A tyrosine, flanked by a glutamate and set among alanines and charged side chains, stands out on the largely helical site studied here. The target is a Rho termination factor-like N-terminal domain-containing protein from Actinomycetota, possibly just one domain of it, and the binder is a 66-residue minibinder.

Target sequence: MPKTDEKGAPVKSELPDTIKRSSAKAQRTFAEAHDAALREYGSEQRAHRVAYSALKHSYEKVGDHWETKSQRGPSDSRDESGGPNPSGTSAGGVDANASKSHLMDVARRLEIRGRSRMRKAELVDAIEDANRRATRKARKTS

Starting binder: SDDERDTRWLALVKLFVKLVGEIRRSGLSKKVQAIQIRRLMLAMKDDFAEFGMTMDEMSELVGPPD

Folding the sequences together gives this model.
């Protein structure tokens, strides 16, 4: 289904719930990339994949929504090869390439207990878990 | 600014997806289409690298062949 109207504005009822809870810029990024890919490829699966890929380069999932990444430079993935790499772009939208300091700030906002004793990889996992819980909770109250 | 960067990012993604779609609709054989898509990816590689997207991630914007 198209995610922009005839004026090019996002159709909120067609957006995933986490995107609906996000800023207008995040909504626009997702919706415009989705519809461009839908128009050109004719496939919802491809459009969905393109939309999230476009979103994840500028935004990270924090709780039940998406926020602008603290680091908007060229890299949330470090190579062009596709082989094993230390890239930490998580399927759940966590910016694993962010500094440990940034991940700690996200963990604090999510009230993750024990965060001060966690390594960076553990913070990523904990944030992913917290994001899933927040998303499930938000769905129950909507 | 962040708004200008976001606008440039979306324009880049839209242009790439448009050009891939044009190759797919070209009537060329699937083998030739794959070659042309690879050439396109290499031609735009540095533009996408400015925004932190790798060649593997660009492949995800293409998706599997039809």
């Amino acid at each position: 289904m198209p995610k922009t109207d005839e004026k090019g504005a996002p159709v909120k009822s067609e957006l995933p719930d986490t995107i609906k809870r996000s800023s207008a810029k995040a909504q626009r990024t997702f919706a415009e990339a989705h519809d461009a890919a839908l128009r050109e490829y004719g496939s919802e699966q491809r459009a969905h994949r393109v939309a999230y890929s476009a979103l994840k380069h500028s935004y990270e999932k924090v709780g039940d929504h998406w926020e602008t990444k603290s680091q908007r430079g060229p890299s949330d993935s470090r190579d062009e090869s596709g082989g094993p790499n230390p890239s930490g772009t998580s399927a759940g939208g966590v910016d694993a390439n962010a500094s440990k300091s940034h991940l700690m700030d996200v963990a604090r906002r999510l009230e993750i207990r024990g965060r001060s004793r966690m390594r960076k990889a553990e913070l990523v996992d904990a944030i992913e878990d917290a994001n899933r819980r927040a998303t499930r909770k938000a769905r129950k109250t909507s | 600014s962040d708004d200008e960067r976001d606008t440039r990012w979306l324009a880049l993604v839209k242009l790439f997806v448009k050009l891939v779609g044009e190759i797919r609709r070209s009537g060329l054989s699937k083998k030739v289409q794959a070659i042309q898509i690879r050439r396109l990816m290499l031609a735009m590689k540095d533009d996408f690298a400015e925004f932190g997207m790798t060649m593997d991630e660009m492949s995800e914007l293409v998706g599997p062949p039809d």

All structures are predicted, and every effect on binding is a computed judgement of the predicted interface, not a measurement. Each step mutates the template, the best design so far, and is compared with it. Mutations carry forward only if they improve on it.

## Step 1

What do K18R + K45H do in the binder's first and second helices?

Result: The modelled interaction is essentially unchanged, so the template stays. Binder Arg18 rests against target Glu40 as lysine did, keeping a long, positive side chain beside the acid. Binder position 45 has no lasting contact as either lysine or histidine.

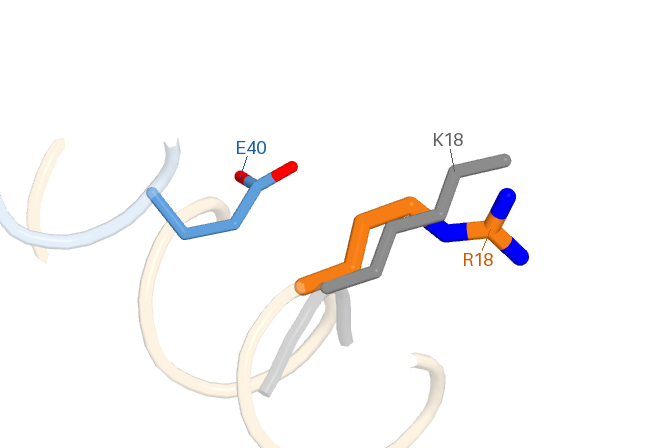
K18R beside target Glu40, with the old side chain in gray, the new one in orange and target residues in blue. Each close-up shows one of several predicted models, with close polar atoms joined by dashes; the text counts only contacts that most of the models share.

## Step 2

How does the binder fare with D2K + V62I, near its two ends?

Result: The modelled interaction gets weaker. Binder Asp2 lay against target Arg72 in a salt bridge, whereas lysine, now of like charge, hardly reaches it. Binder position 62 only grazes the target either way, and a backbone hydrogen bond to target Tyr41 shifts from binder Leu61 to Val17. The lost charge pair is the likelier cause.

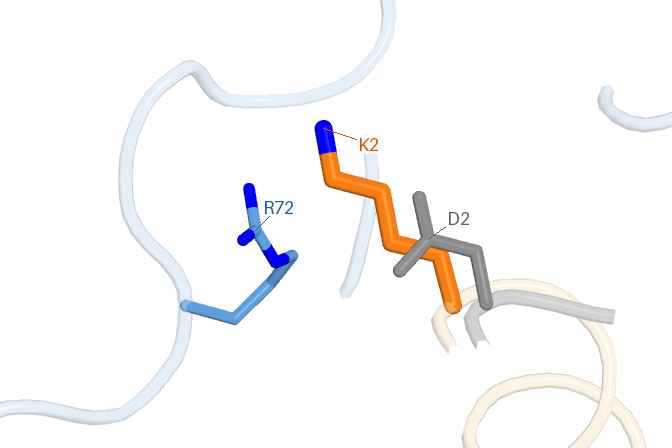
D2K with target Arg72.

## Step 3

What follows from R5Y + L10H, both in helix 1?

Result: A weaker modelled interaction, despite new contacts. Binder Tyr5 keeps arginine's hydrogen bond to the target Gly73 backbone and also leans on target Arg72. Binder His10 adds hydrogen bonds to target Thr29 and Glu32, which leucine simply touched. However, binder Asp2 loses its packing on target Arg72, and binder Leu61 leaves target Val50. The new polar bonds may not repay the cost of shielding those groups from water.

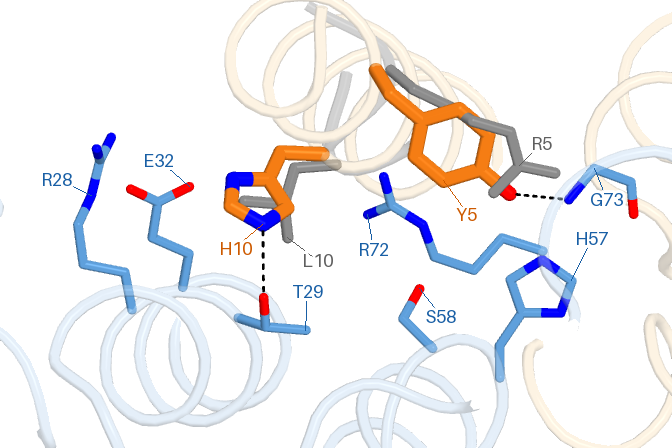
L10H and R5Y with target Arg28, Thr29, Glu32, Arg72 and Gly73.

## Step 4

What is the effect of E50Y + E60R, in helices 2 and 3?

Result: The modelled interaction holds about level, and the template is kept. Binder Glu50 only brushed target Pro74, and tyrosine finds no stable partner. Binder position 60 skims target Arg49 and Ser53 with either charge. Such marginal contacts probably explain the tolerance.

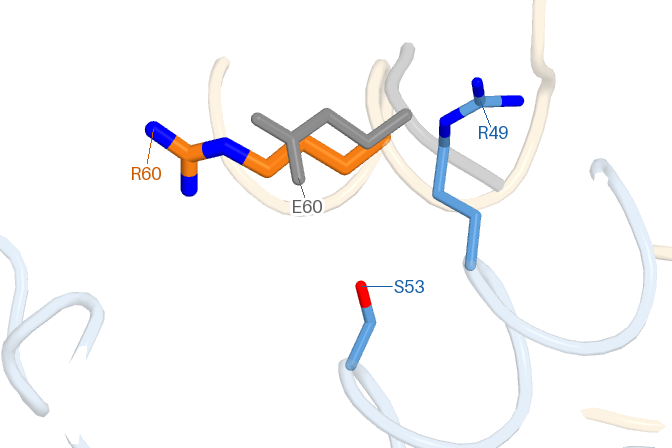
E60R near target Arg49 and Ser53.

## Step 5

How does helix 1 take K18E + V20Y?

Result: The modelled interaction gets much weaker, and the binder can no longer be placed reliably. In the template, binder Lys18 lies on target Glu40 and binder Val20 on target Tyr41. Glutamate could repel the first and a bulky ring could crowd the second, but the two effects cannot be separated.

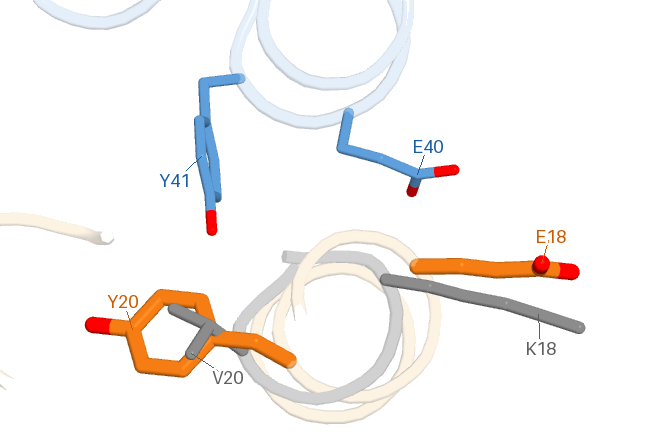
V20Y and K18E with target Glu40 and Tyr41.

## Step 6

What happens with W9H + E50Q, in helices 1 and 2?

Result: The modelled interaction gets stronger, and this design becomes the template. Binder Trp9 touched target Ala54 and His57 and hydrogen-bonded to the Ala54 backbone; the smaller histidine keeps only the His57 contact. Binder Gln50 has no steady partner. Elsewhere, binder Asp6 gains a salt bridge to target Lys25, while binder Asp2 and Leu10 lose packing on target Arg72 and Thr29, respectively. A smaller ring may let helix 1 settle differently, though removing the charge at position 50 could also contribute.

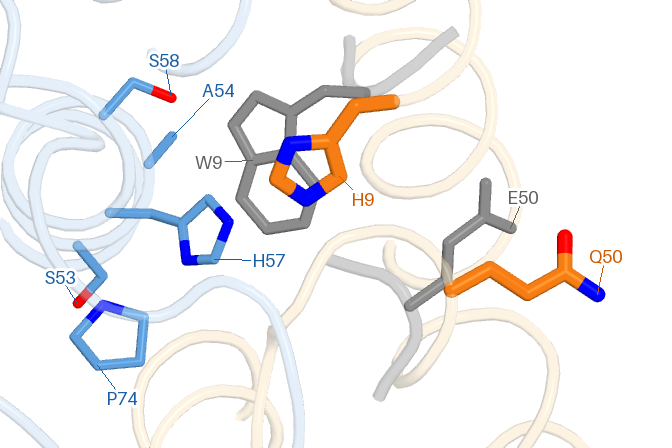
W9H and E50Q with target Ala54, His57 and Pro74.

## Step 7

Where do V20G + D56N, in helices 1 and 3, leave the design?

Result: With a far weaker modelled interaction. Binder Gly20 has no side chain to cover target Tyr41 as valine did, and glycine also tends to destabilize helices. Binder Asn56 gives up a faint contact with target Pro86. Although binder Arg24 now leans on target Tyr41, binder Glu57 loses its hydrogen bond to target His57 and binder Leu61 slips off target Val50. Losing the valine is the more plausible cause.

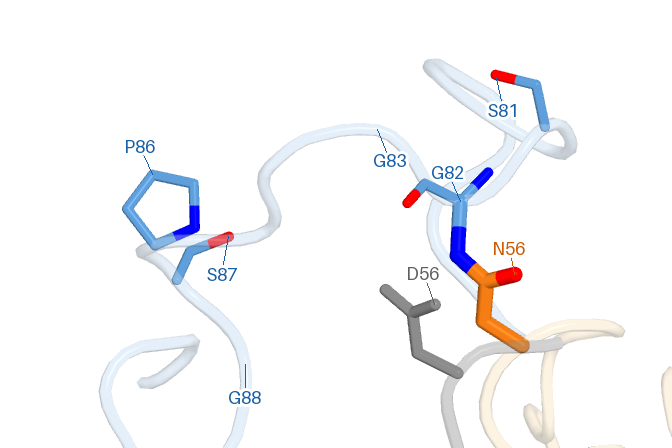
D56N near target Pro86, Ser87 and Gly88.

## Step 8

What comes of R25N + L61V, in helices 1 and 3?

Result: The modelled interaction weakens sharply, leaving no trustworthy pose. Binder Arg25 had gripped target Glu40 through a salt bridge and a hydrogen bond to its backbone. Binder Leu61 had bonded through its own backbone to target Tyr41. Short, neutral asparagine cannot make the salt bridge, and valine has less reach than leucine and suits a helix less well. Either could be responsible.

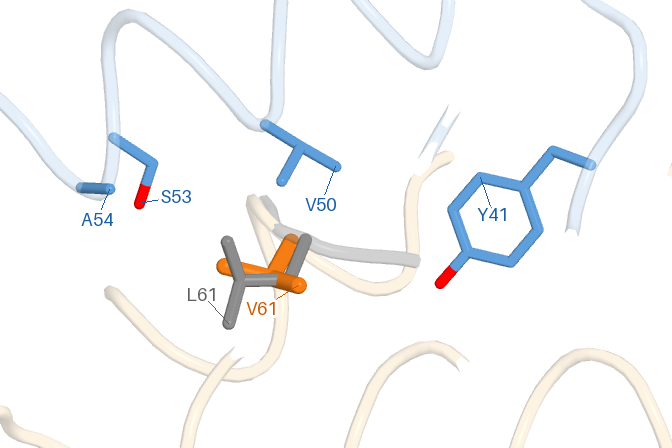
L61V with target Tyr41, Val50, Ser53 and Ala54.

## Step 9

How do the loop mutations M53H + G63W turn out?

Result: They make the modelled interaction much weaker. Binder His53 touches target His57 as methionine did. Binder Trp63 spreads over target Tyr41, Gln45, Arg46 and Arg49, a region glycine scarcely reached. Yet neighbouring binder Pro64 loses its backbone hydrogen bond to target Arg46 and its packing on target Arg49. The tail may need glycine's small size or flexibility to lie in place.

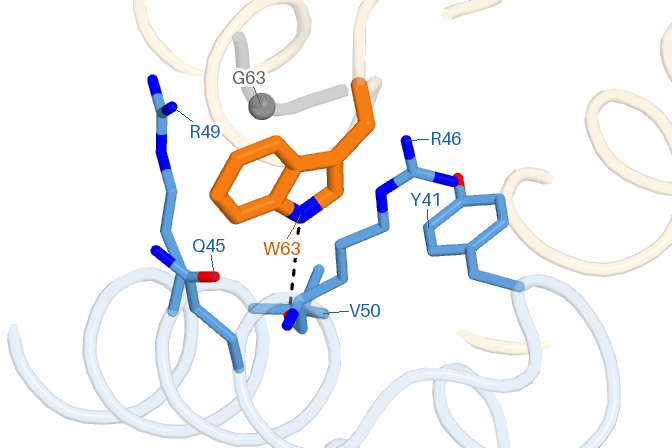
G63W with target Tyr41, Gln45, Arg46 and Arg49.

## Step 10

What about E57L + D66H, in helix 3 and the tail?

Result: The modelled interaction is far weaker, with no dependable placement of the binder. Binder Glu57 had hydrogen-bonded to target His57, and binder Asp66 had formed a salt bridge with target Arg46. Leucine's side chain cannot hydrogen-bond, and histidine offers arginine no negative charge, so both polar links are presumably lost together.

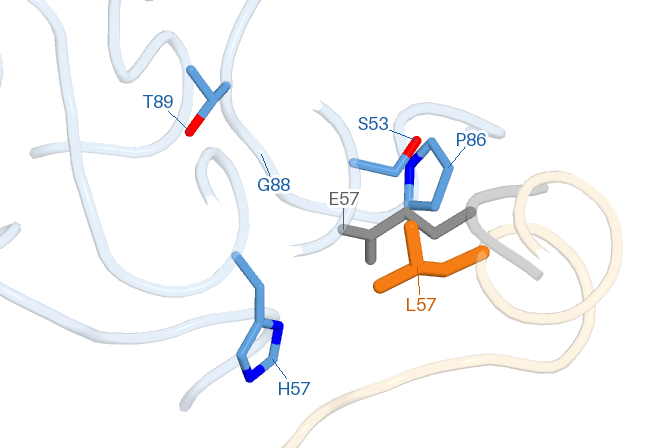
E57L with target Ser53, His57 and Pro86.

## Step 11

What do R24E + E57Q change, in helices 1 and 3?

Result: The modelled interaction stays much the same, and neither mutation is adopted. Binder Glu24 turns a like-charge encounter with target Arg46 into a salt bridge. Binder Gln57, however, only grazes target His57, and hydrogen bonds from binder Glu60 to target Ser53 and from binder Pro64 to target Arg46 disappear. Gains and losses may cancel. The Glu57 hydrogen bond appears dispensable here, so its loss alone may not explain step 10.

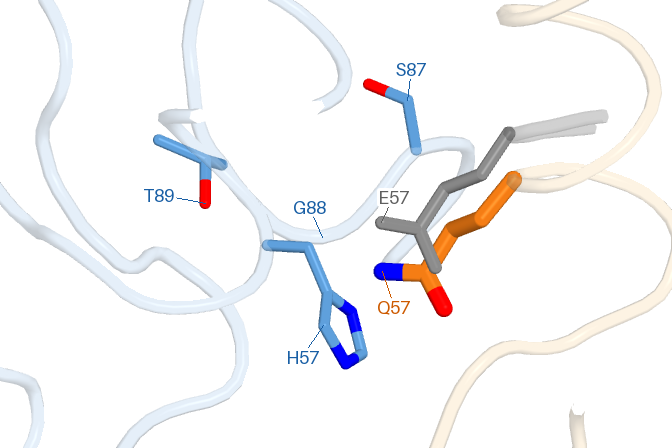
E57Q with target His57, Ser87, Gly88 and Thr89.

## Step 12

How does the design respond to R24Q + T54V, in helix 1 and a loop?

Result: Its modelled interaction gets weaker. Binder Gln24 replaces the like-charge pairing with a hydrogen bond to target Arg46, and binder position 54 remains without a steady contact. Binder Leu61 loses target Val50, but that also happened in step 11 at no net cost. The contacts do not explain this decline.

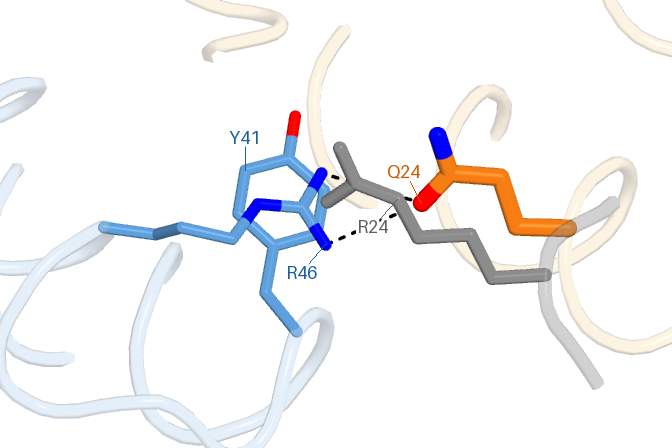
R24Q with target Tyr41 and Arg46.

## Step 13

What is the outcome of E60N + P64F, in helix 3 and the tail?

Result: A large drop in the strength of the modelled interaction. Binder Asn60 loses glutamate's hydrogen bond to target Ser53. Binder Pro64 had rested on target Arg49 and bonded through its backbone to target Arg46, whereas phenylalanine holds neither. Since steps 4 and 11 tolerated having no such Ser53 bond, loss of the proline, whose ring restrains the tail, is the stronger suspect.

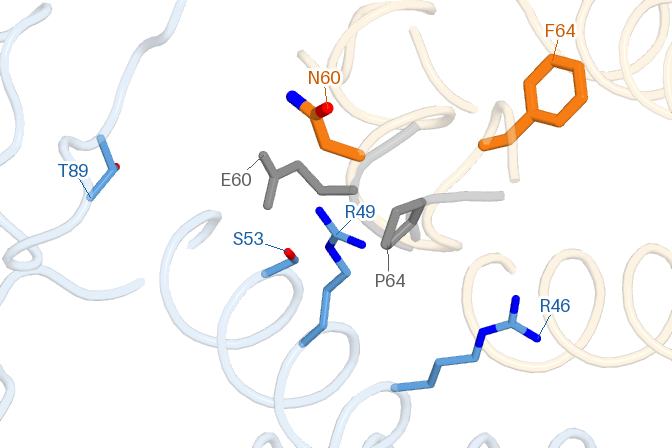
E60N and P64F with target Arg46, Arg49 and Ser53.

## Step 14

What do L10Y + R25N do to helix 1's hold on the target?

Result: The modelled interaction gets much weaker, and no reliable pose emerges. Binder Leu10 had fitted against target Glu32 and Ala33, where tyrosine may be too large. Binder Asn25 again removes the charge that paired with target Glu40. R25N is shared with step 8, which points toward the arginine without isolating it.

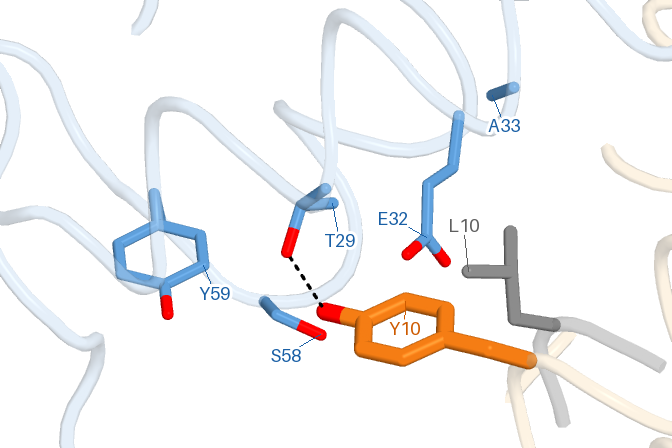
L10Y with target Thr29, Glu32 and Ala33.

## Step 15

How do V20T + D56Q play out in helices 1 and 3?

Result: The modelled interaction weakens. Binder Thr20 still touches target Tyr41, but trades one of valine's methyl groups for a hydroxyl, probably a poorer partner for the ring's face. The longer binder Gln56 now rests on target Pro86, while neighbouring binder Glu57 loses its hydrogen bond to target His57. Either mutation could carry the cost.

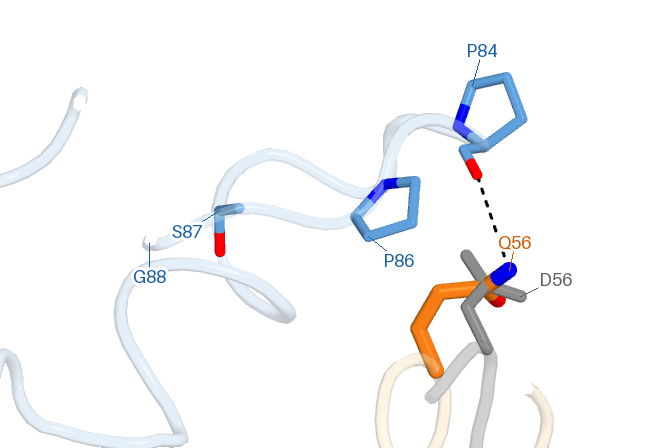
D56Q with target Pro84, Pro86, Ser87 and Gly88.

## Step 16

What happens when V20A + E60D shorten side chains in helices 1 and 3?

Result: The modelled interaction comes out weaker. Binder Ala20 still meets target Tyr41, with less nonpolar surface than valine. Binder Asp60 keeps its charge but no longer hydrogen-bonds to target Ser53, and the bond between binder Glu57 and target His57 goes too. Reduced reach at either position may be to blame.

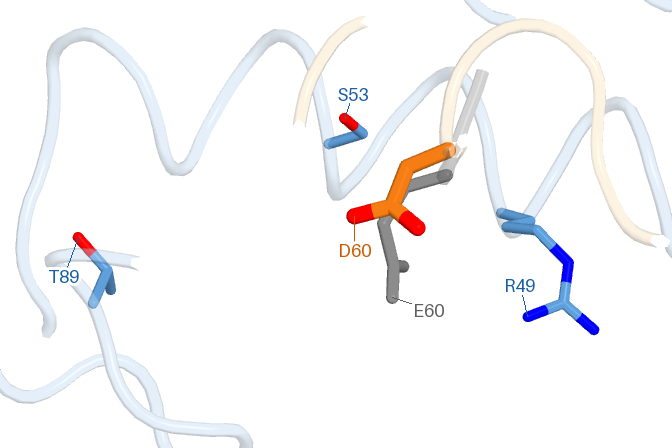
E60D with target Arg49, Ser53 and Thr89.

## Step 17

What do the adjacent helix 2 mutations Q50G + F51V bring?

Result: A stronger modelled interaction, making this design the new template. Binder Gly50, like glutamine, has no steady target contact. Binder Val51 keeps phenylalanine's hydrogen bond to target His57, which uses the binder's backbone and needs no aromatic ring. Binder His9 gains packing on target Ala54. Less bulk may let this region sit closer, but neither mutation can be credited alone.

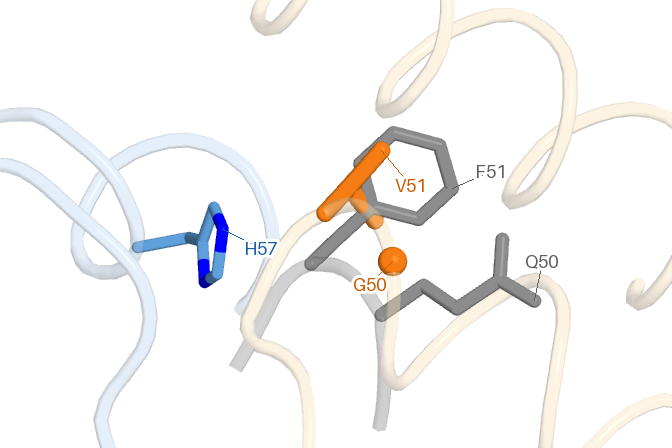
F51V and Q50G with target His57.

## Step 18

How does helix 1 fare with K18T + V20I?

Result: The modelled interaction gets weaker, although binder Thr18 still touches target Glu40 and binder Ile20 still touches target Tyr41. The contact pattern gives no explanation. Threonine does remove a positive charge beside the acid, and isoleucine's extra carbon might fit the ring less well.

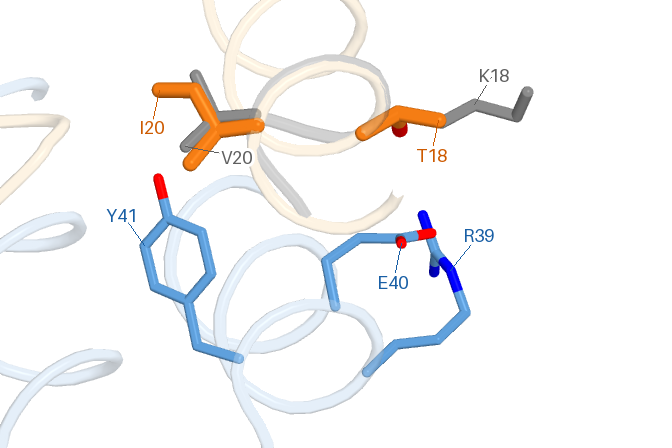
K18T and V20I with target Arg39, Glu40 and Tyr41.

## Step 19

What results from K14R + P65R, in helix 1 and the tail?

Result: The modelled interaction becomes far weaker, and the template stands. Binder Arg14 retains lysine's salt bridge to target Glu32 and its contact with target Ala36, but no longer packs along Glu32. Binder Asp6 also loses packing on target Lys25. Binder Arg65 barely meets target Arg46, as with proline, yet brings a like charge nearby and loosens the tail. That may matter, since the contact changes seem small for such a decline.

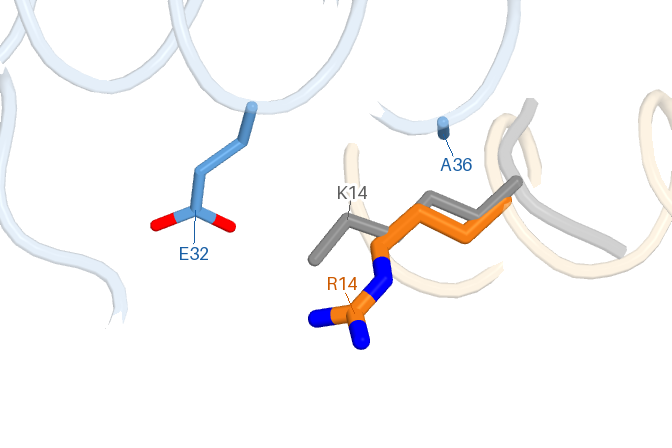
K14R with target Glu32 and Ala36.

## The resulting design

The best design comes from step 17 and differs from the start by W9H + E50G + F51V. Its modelled interaction is far stronger than the starting binder's, and its interface is predicted with confidence.

Final binder: SDDERDTRHLALVKLFVKLVGEIRRSGLSKKVQAIQIRRLMLAMKDDFAGVGMTMDEMSELVGPPD

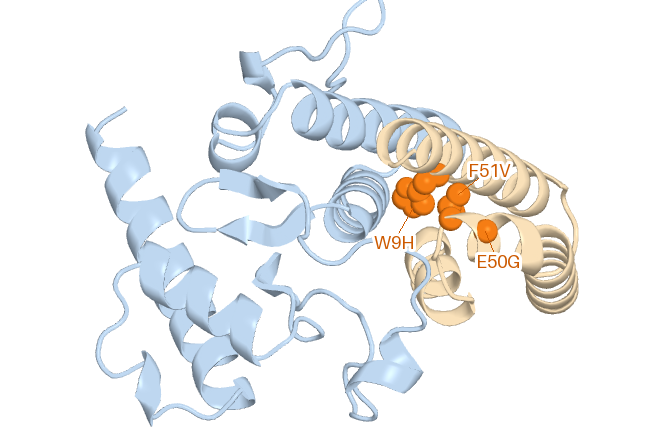
The whole final complex, with the target in pale blue, the binder in pale orange and the side chains that differ from the start as orange spheres.

## What does this target want from a binder?

Because mutations came in pairs, these preferences are inferences. The predictions favor a first helix whose charges complement the target's. Binder Asp2 meets target Arg72, and binder Asp3 and Asp6 meet target Lys25. Further along, binder Lys14 pairs with target Glu32, while binder Arg25 and a positive residue at 18 attend target Glu40.

For packing, they favor moderate size: binder Leu10 near target Ala33, binder Val17 and Val20 against target Tyr41, and binder Leu61 against target Val50. Every design that replaced Val20 fared worse. Around target His57, they favor binder His9 and the compact Gly50 and Val51, with Met53 retained. In the tail, they favor keeping binder Gly63, Pro64, Pro65 and Asp66, the stretch that lies along target Arg46 and Arg49.

The predictions disfavor reversing matched charges, shortening binder Arg25, and placing large aromatic rings at binder positions 10, 20, 63 or 64. Extra contacts alone do not make the modelled interaction stronger, and both improvements came with smaller side chains.